# A minibinder against a CarD-like RNAP-interacting domain

The target was a bacterial CarD-like/TRCF RNAP-interacting domain-containing protein.

Target sequence: MFSLFEKVVYPGHGVAQISGIVEKNVAGKTTQFFELKFLNRDMTILIPIDNLISVGIRKLSSDHNINKILKMLAEPVKQTVPELTTSNWNKRNKRYKSELIKGDLNEICKIYKDLLYIAQHKELSFGEKNLLQQTEAIMAQEISIVKGINEQQAIAHLRSLCDNNNNHPCLM

Starting binder: QSEALQILIDHLEKIFPDDEEKLEEAKEIAKELFEKAKGDKDLEKIAADIAEETYKKLGVDPSKIIFIIFKNQ

A model of the two together, with the target as the first chain:
Amino acid sequence: MFSLFEKVVYPGHGVAQISGIVEKNVAGKTTQFFELKFLNRDMTILIPIDNLISVGIRKLSSDHNINKILKMLAEPVKQTVPELTTSNWNKRNKRYKSELIKGDLNEICKIYKDLLYIAQHKELSFGEKNLLQQTEAIMAQEISIVKGINEQQAIAHLRSLCDNNNNHPCLM
Amino acid sequence: QSEALQILIDHLEKIFPDDEEKLEEAKEIAKELFEKAKGDKDLEKIAADIAEETYKKLGVDPSKIIFIIFKNQ
Repeated sequence: MFSLFEKVVYPGHGVAQISGIVEKNVAGKTTQFFELKFLNRDMTILIPIDNLISVGIRKLSSDHNINKILKMLAEPVKQTVPELTTSNWNKRNKRYKSELIKGDLNEICKIYKDLLYIAQHKELSFGEKNLLQQTEAIMAQEISIVKGINEQQAIAHLRSLCDNNNNHPCLM
Repeated sequence: QSEALQILIDHLEKIFPDDEEKLEEAKEIAKELFEKAKGDKDLEKIAADIAEETYKKLGVDPSKIIFIIFKNQ
């Protein structure tokens, strides 16, 4: 399913490249691992080839799906969201973290837009600021790789699309 | 170290979706062993230790845990 040197997504943590296959004896069993080197940080992990799917490793989004994400970002945020401004943010924050580790770019985009909308109405908590930064970084990295642009260009594009809604995520 | 621990914690949440008590205990095991390894011990050994301890205490199949091994930079 996955090939050597292919770029893949580790859900919630970003894009990595399959940089090698190593064999190790673990608990008396010889196991083959993919070596995953994260692109934006100095971290490499070994994951058994048989466990990639259960970990949630996926291929990069298609150009078509990235264009759908960009379209979603350009759409207006709902003008009234009482639950987002008055609510049980502990429950919402836990749900957002759960969705983030699933790695679905559509859901990550929705979280990013929700947090931007909340930021218009109040100062984000420390946890909310961290989630905003994390969702932006995850989207920007994958978009940058799929579109062949640098990550800063992708961030600027994301923020430009959100500015069409009179939003500005400059709290980061 | 904290980023590696967070990846493991996120993975543990996928293993125990319906058992919050086991999940919290597994997280505590991981945190303790990462703190114990402060000073850059072999991350492969840390991962193996976590898998062994979760098996002993929680009955979790080591192959579900030990399969995520962090490599030093």

All structures and binding outcomes here were computed, with no experimental measurements behind them.

## The first helix and the C-terminal segment

The first candidate replaced binder residues E to K at position 3, D to G at 10 and K to R at 71. In the first helix, E3 had lain against the target's R41 and M43, salt-bridging to R41, while D10 hydrogen-bonded to its H13 and touched I101. Near the C terminus, K71 had paired with target E35.

With these replacements in place, predicted binding fell, and the starting design remained the incumbent. K3 put a positive charge beside target R41, G10 made no lasting contact, and R71 only grazed target D42. Any of these losses could have been responsible.

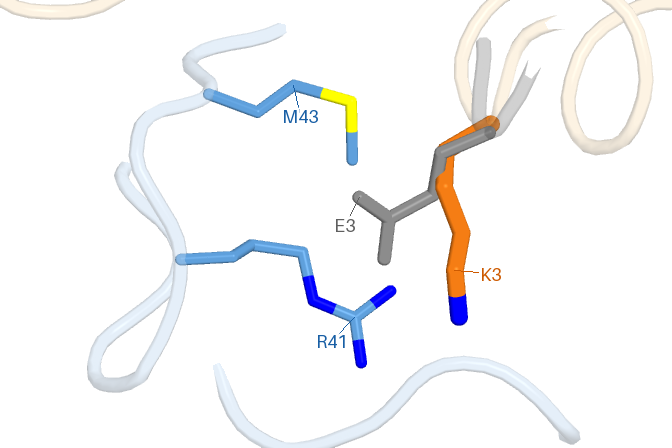
E to K at position 3 beside target R41 and M43, with the old side chain gray, the new one orange and target residues blue. Here and below, any dashes link polar atoms that lie close in one sampled model; the description keeps to bonds found in a majority of the models.

## The strand and its flanking loops

Next came I to M at position 65, in the loop before the binder's strand, where isoleucine had made no steady contact. Given this replacement, predicted binding rose sharply, and the candidate became the incumbent. M65 and the binder's P62 now rested on target V26, although binder I7 lost target F38. The longer, flexible methionine probably helped seat the loop against a hydrophobic patch.

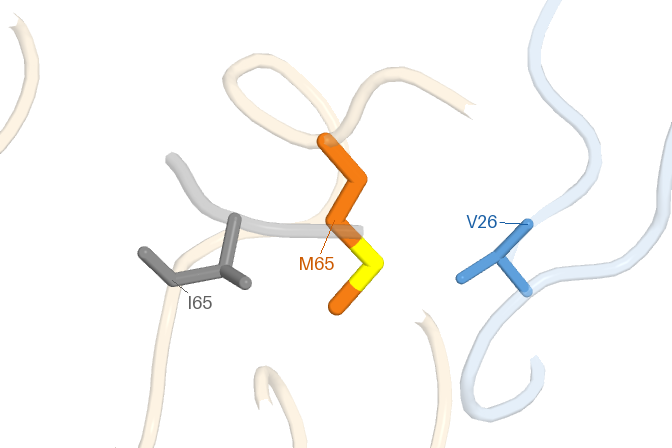
I to M at position 65, with target V26.

The strand itself received I to A at position 68, where isoleucine had leaned on target M43. This binder was predicted to bind far more weakly than the incumbent. A68 touched target L46 and hydrogen-bonded to its backbone, suggesting that the strand had slipped along its partner. Binder M65 left target V26, and binder D10 and K14 lost target I101. That rearrangement may have cost more than the missing side chain did.

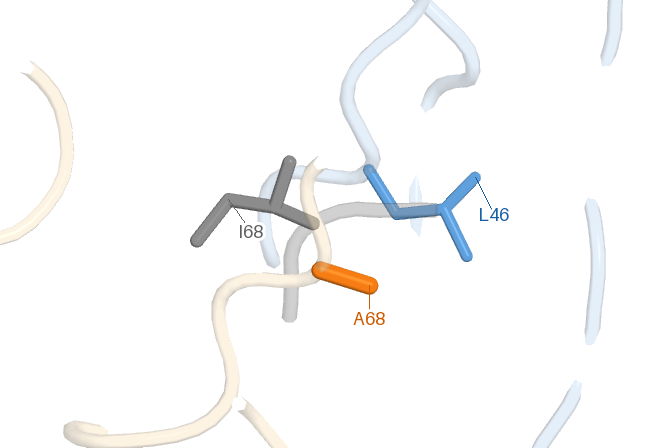
I to A at position 68 with target L46, the old binder laid onto the new pose.

Another candidate combined P to D at position 62, K to A at 64 and F to V at 70. These loop residues had respectively rested on the target's V26, brushed N51 and lain against M43. With them replaced, predicted binding fell. The pose shifted: D62 paired with target K29, A64 reached V26, and V70 only skimmed M43, T44 and I45. Binder I66 lost target I45 and I47, so the new contacts may have come at the expense of hydrophobic burial.

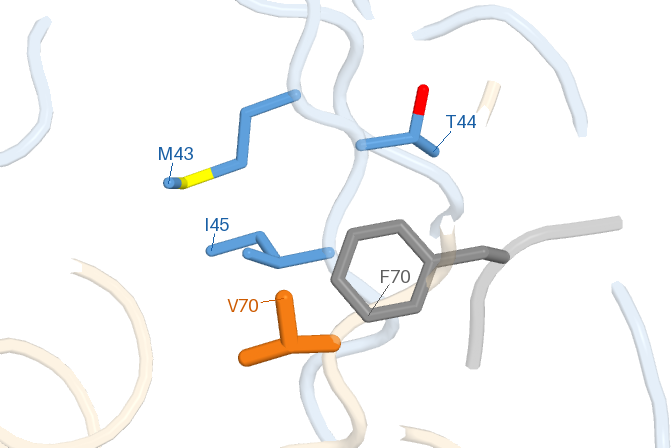
F to V at position 70 with target M43, T44 and I45, the old binder laid onto the new pose.

The next replacements were S to D at position 63, I to F at 69 and F to P at 70. S63 had made a backbone hydrogen bond to target N51. I69 had paired backbone to backbone with target T44 and covered T44 and L46, while F70 sat on target M43.

Given these changes, predicted binding rose, and all were carried forward. D63 and F69 kept their predecessors' contacts, P70 lightly touched target D42 and M43, and binder I68 gained target I45, though K71 lost its salt bridge. A broader ring at 69 or a stiffer backbone at 70 could have helped, but neither was tested alone.

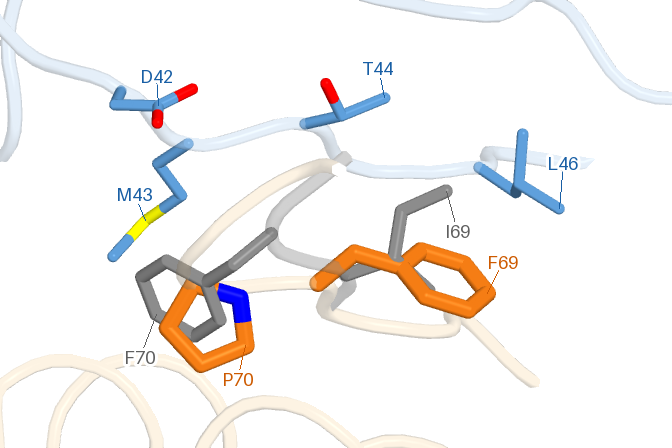
I to F at position 69 and F to P at 70, with target D42, M43, T44 and L46.

## Where the first helix and the strand meet the target

I to L at position 7 was paired with F to I at 67. Helical I7 had nestled among the target's Y10, H13, M43 and I45. Strand residue F67 had covered the target's K24, V26 and F33 while pairing with the L46 backbone. This binder was predicted to bind more weakly than the incumbent. L7 kept its neighbours and added target F38, whereas I67 kept F33 and the backbone pairing and touched L46, but lost K24 and V26. Isoleucine's shorter reach at 67 was a plausible cause.

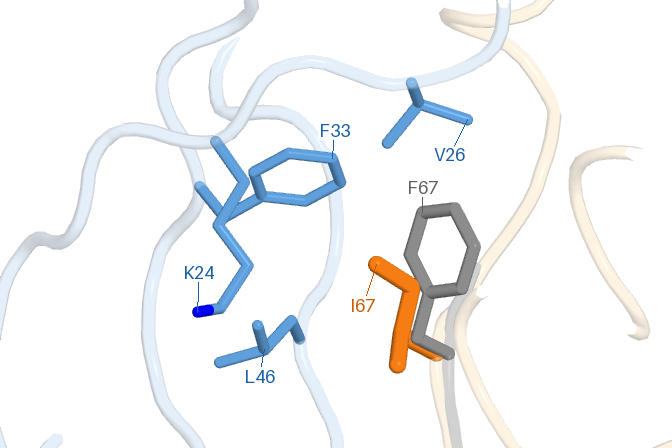
F to I at position 67, with target K24, V26, F33 and L46.

Then came D to V at position 10 and K to Y at 71. D10 had hydrogen-bonded to target H13 and touched I101; K71 by now only brushed target D42. With this pair in place, predicted binding fell. Y71 gained a backbone bond to target D42 and contact with T44. V10 still touched I101 but could not bond to H13, which binder E3 took up instead. Binder K14 also lost its bond to I101, so disturbed polar anchoring of the helix may have outweighed the gains.

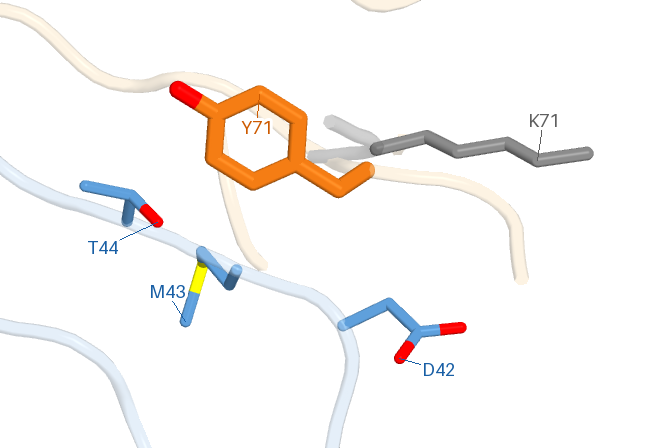
K to Y at position 71, with target D42, M43 and T44.

One candidate carried E to L at position 3, I to V at 7 and F to E at 67. On the target, E3 had salt-bridged to R41, I7 had filled the site around Y10, H13, M43 and I45, and F67 had covered K24, V26 and F33. Given these replacements, predicted binding dropped steeply. L3 stayed against R41 and M43 without the charge pair, and V7 no longer reached I45. E67 held L46 but left the ring's former neighbours. A carboxylate probably suited that largely nonpolar patch poorly, though all three changes gave something up.

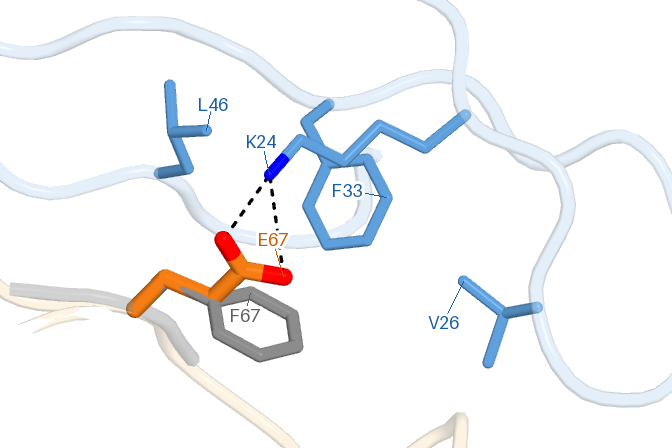
F to E at position 67, with target K24, V26, F33 and L46.

## The edges of the interface

K to D at position 71 was tried alone, replacing the lysine that brushed target D42. This binder was predicted to bind more weakly than the incumbent. D71 made more contact, bonding to the target's D42 backbone and to T44 and touching M43. It also brought its negative charge close to D42, and repulsion may have outweighed those additions.

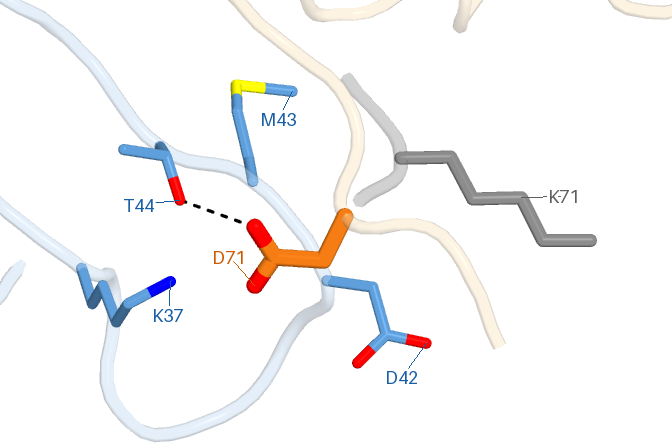
K to D at position 71, with target K37, D42, M43 and T44.

In the first helix came K to M at position 14. The lysine had touched target V55 and hydrogen-bonded to the backbones of V55 and I101. With methionine in place, predicted binding fell. M14 lay against both residues, but its side chain could not donate hydrogen bonds. The site apparently rewarded lysine's polar tip more than added hydrophobic contact.

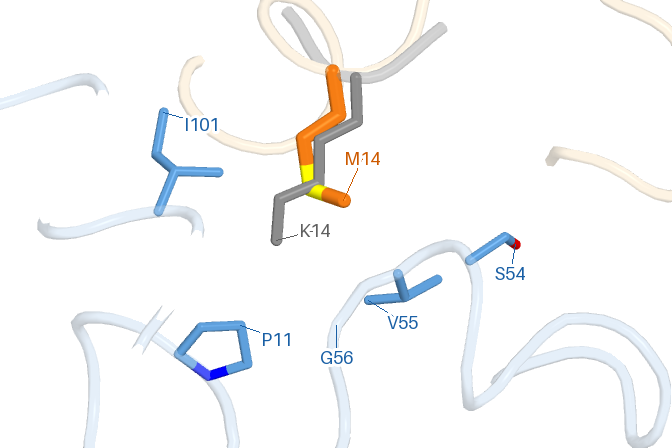
K to M at position 14, with target P11, S54, V55, G56 and I101.

P to G at position 70 removed a ring that had only lightly touched target D42 and M43. Given this replacement, predicted binding dropped. G70 just grazed D42, while binder I68 lost target I45 and binder M65 lost target V26. Glycine's flexibility may have loosened a strand that proline had held in shape.

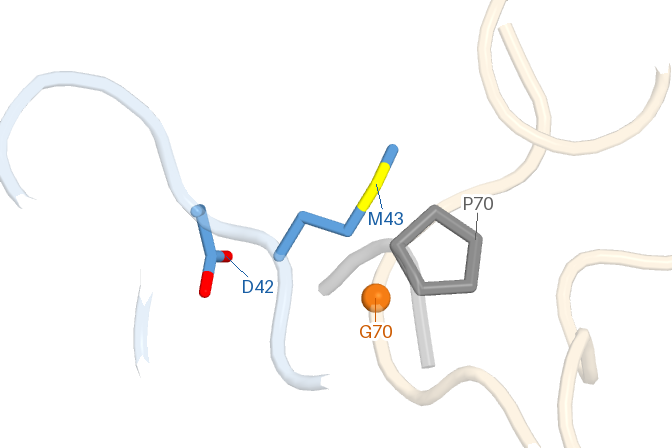
P to G at position 70, with target D42 and M43.

## Both faces of the strand and the nearby helix

The following candidate combined D to V at position 63, I to D at 68 and F to I at 69. D63 had bonded through its backbone to target N51, I68 had lain on target M43 and I45, and F69 had covered target T44 and L46. This binder was predicted to bind far more weakly than the incumbent, and no reliable pose emerged. New contacts could not be read, but burying aspartate against M43 and I45 would be expected to be costly.

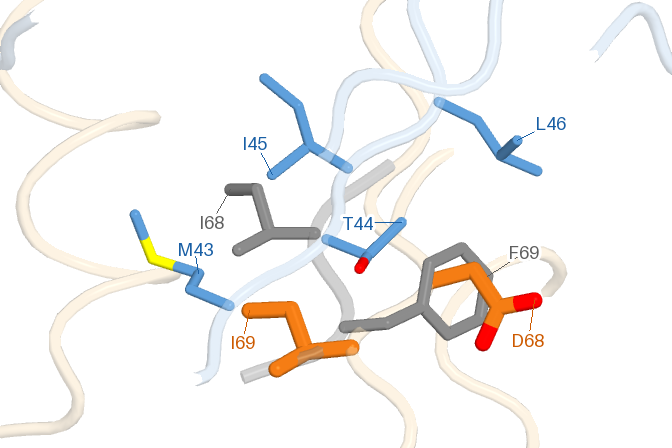
F to I at position 69 and I to D at 68, with target M43, T44, I45 and L46.

P to D at position 62 returned, now with F to V at 69. P62 had rested on target V26, and F69 on target T44 and L46. With these replacements in place, predicted binding fell. Both new residues kept the same partners, including the backbone pairing with T44, though binder I68 lost target I45. The contacts explained little; valine may simply have covered less surface than phenylalanine.

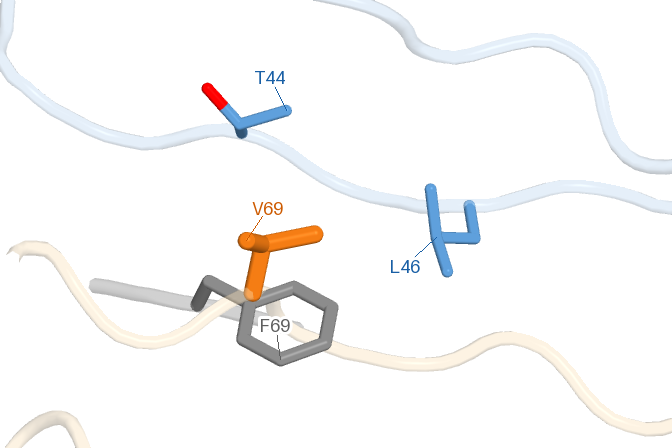
F to V at position 69, with target T44 and L46.

F to L at position 67 was then combined with I to A at 68. F67 had covered the target's K24, V26 and F33, and I68 its M43 and I45. Given this pair, predicted binding rose, and the candidate became the incumbent.

L67 touched target K24, F33 and L46 and kept the backbone pairing. A68 only skimmed M43, T44 and I45, but binder A4 and I7 gained target M43 and F38 respectively, perhaps because the helix could settle closer. Binder M65 left target V26. Alanine at 68 had been very costly earlier, so its effect apparently depended on its neighbours, now L67, F69 and P70.

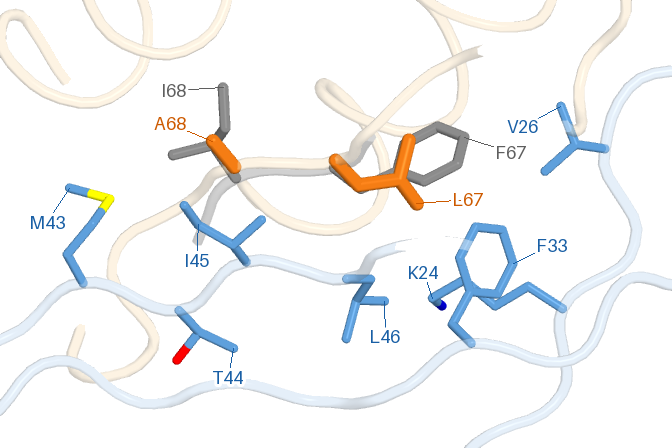
F to L at position 67 and I to A at 68, with target K24, V26, F33, M43, T44, I45 and L46.

Next were M to K at position 65 and F to L at 69. M65 now only brushed target F33 and P48, while F69 still lay over target T44 and L46. This binder was predicted to bind far more weakly than the incumbent, with no trustworthy placement on the target. A charge near nonpolar residues or the loss of the ring might have been responsible.

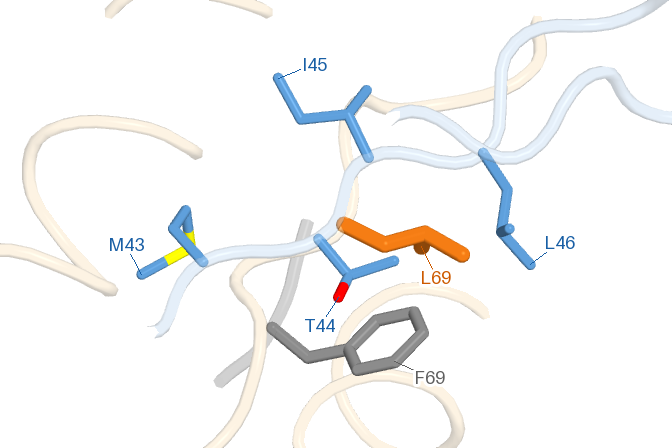
F to L at position 69 with target M43, T44, I45 and L46, the variant laid onto the earlier design's pose.

Another candidate brought P to V at position 62, K to Y at 64 and L to I at 67. On the target, P62 had rested on V26, K64 had grazed N51, and L67 had engaged K24, F33 and L46. With these in place, predicted binding fell sharply. V62 made no lasting contact, Y64 skimmed target F33 and P48, and I67 lost its backbone pairing and only brushed target T44 and I45. Binder Y55 and D61 also lost target A27 and K29, suggesting that this whole flank had come unseated.

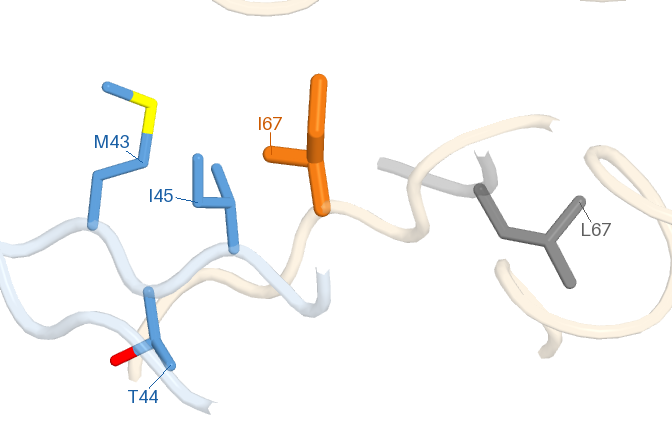
L to I at position 67 with target M43, T44 and I45, the old binder laid onto the new pose.

A to E at position 51, in the third helix, accompanied P to L at 70. A51 had lightly touched target V26, and P70 now sat against target D42 and M43. Given these replacements, predicted binding dropped steeply, and the pose could not be modelled with confidence. Glutamate may have crowded V26, or leucine may have relaxed the end of the strand.

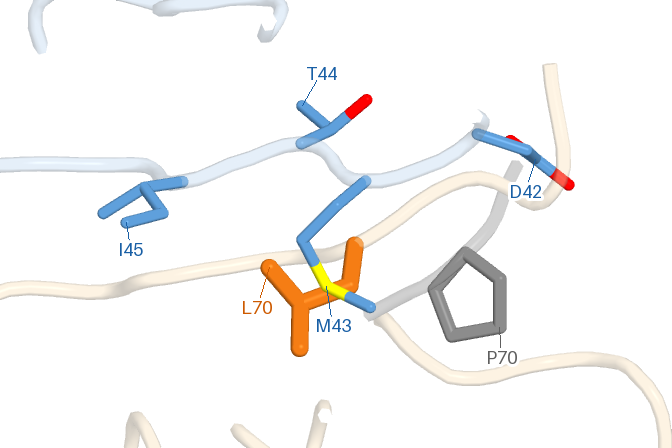
P to L at position 70 with target D42, M43, T44 and I45, the variant laid onto the earlier design's pose.

## The whole interface

The best design was the candidate that introduced L67 and A68, retaining D63, M65, F69 and P70 from earlier. It was predicted to bind far better than the start, with a confidently modelled interface.

Final binder: QSEALQILIDHLEKIFPDDEEKLEEAKEIAKELFEKAKGDKDLEKIAADIAEETYKKLGVDPDKMILAFPKNQ

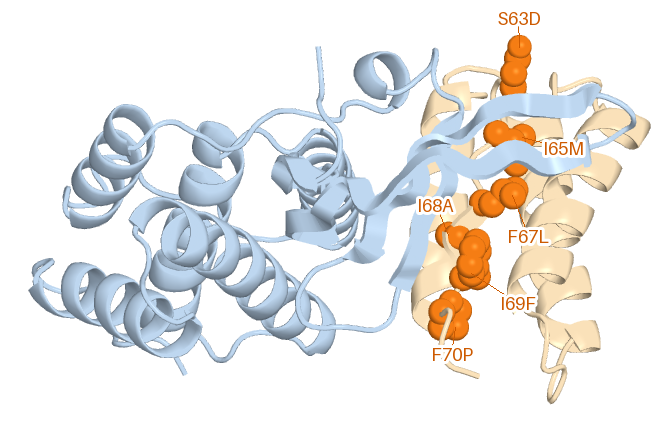
The final complex, with the target pale blue, the binder pale orange and side chains that differ from the start as orange spheres.

The predictions favored a binder strand paired with the target's T44 and L46 backbone through positions 69 and 67. That strand carried leucine at 67 against target K24, F33 and L46, phenylalanine at 69 over T44 and L46, and a rigid proline at 70. Before it, binder P62 covered target V26 and binder I66 covered I45 and I47. Methionine at 65 gave the clearest single gain, although its V26 contact did not persist. Alanine at 68 was favored only with the later neighbours.

In the first helix, the predictions favored hydrophobic I7 among the target's Y10, H13, F38, M43 and I45, flanked by polar anchors: E3 to target R41, D10 to target H13 and K14 to the target's V55 backbone. Acidic binder residues at 44, 61 and 63 complemented target K24 and K29.

The predictions disfavored aspartate at 71 beside target D42, methionine at 14 and glycine at 70. With less certainty, because other replacements came along, they also disfavored lysine at 3, charges at 65, 67 or 68, isoleucine at 67, and giving up the ring at 69 or the proline at 62.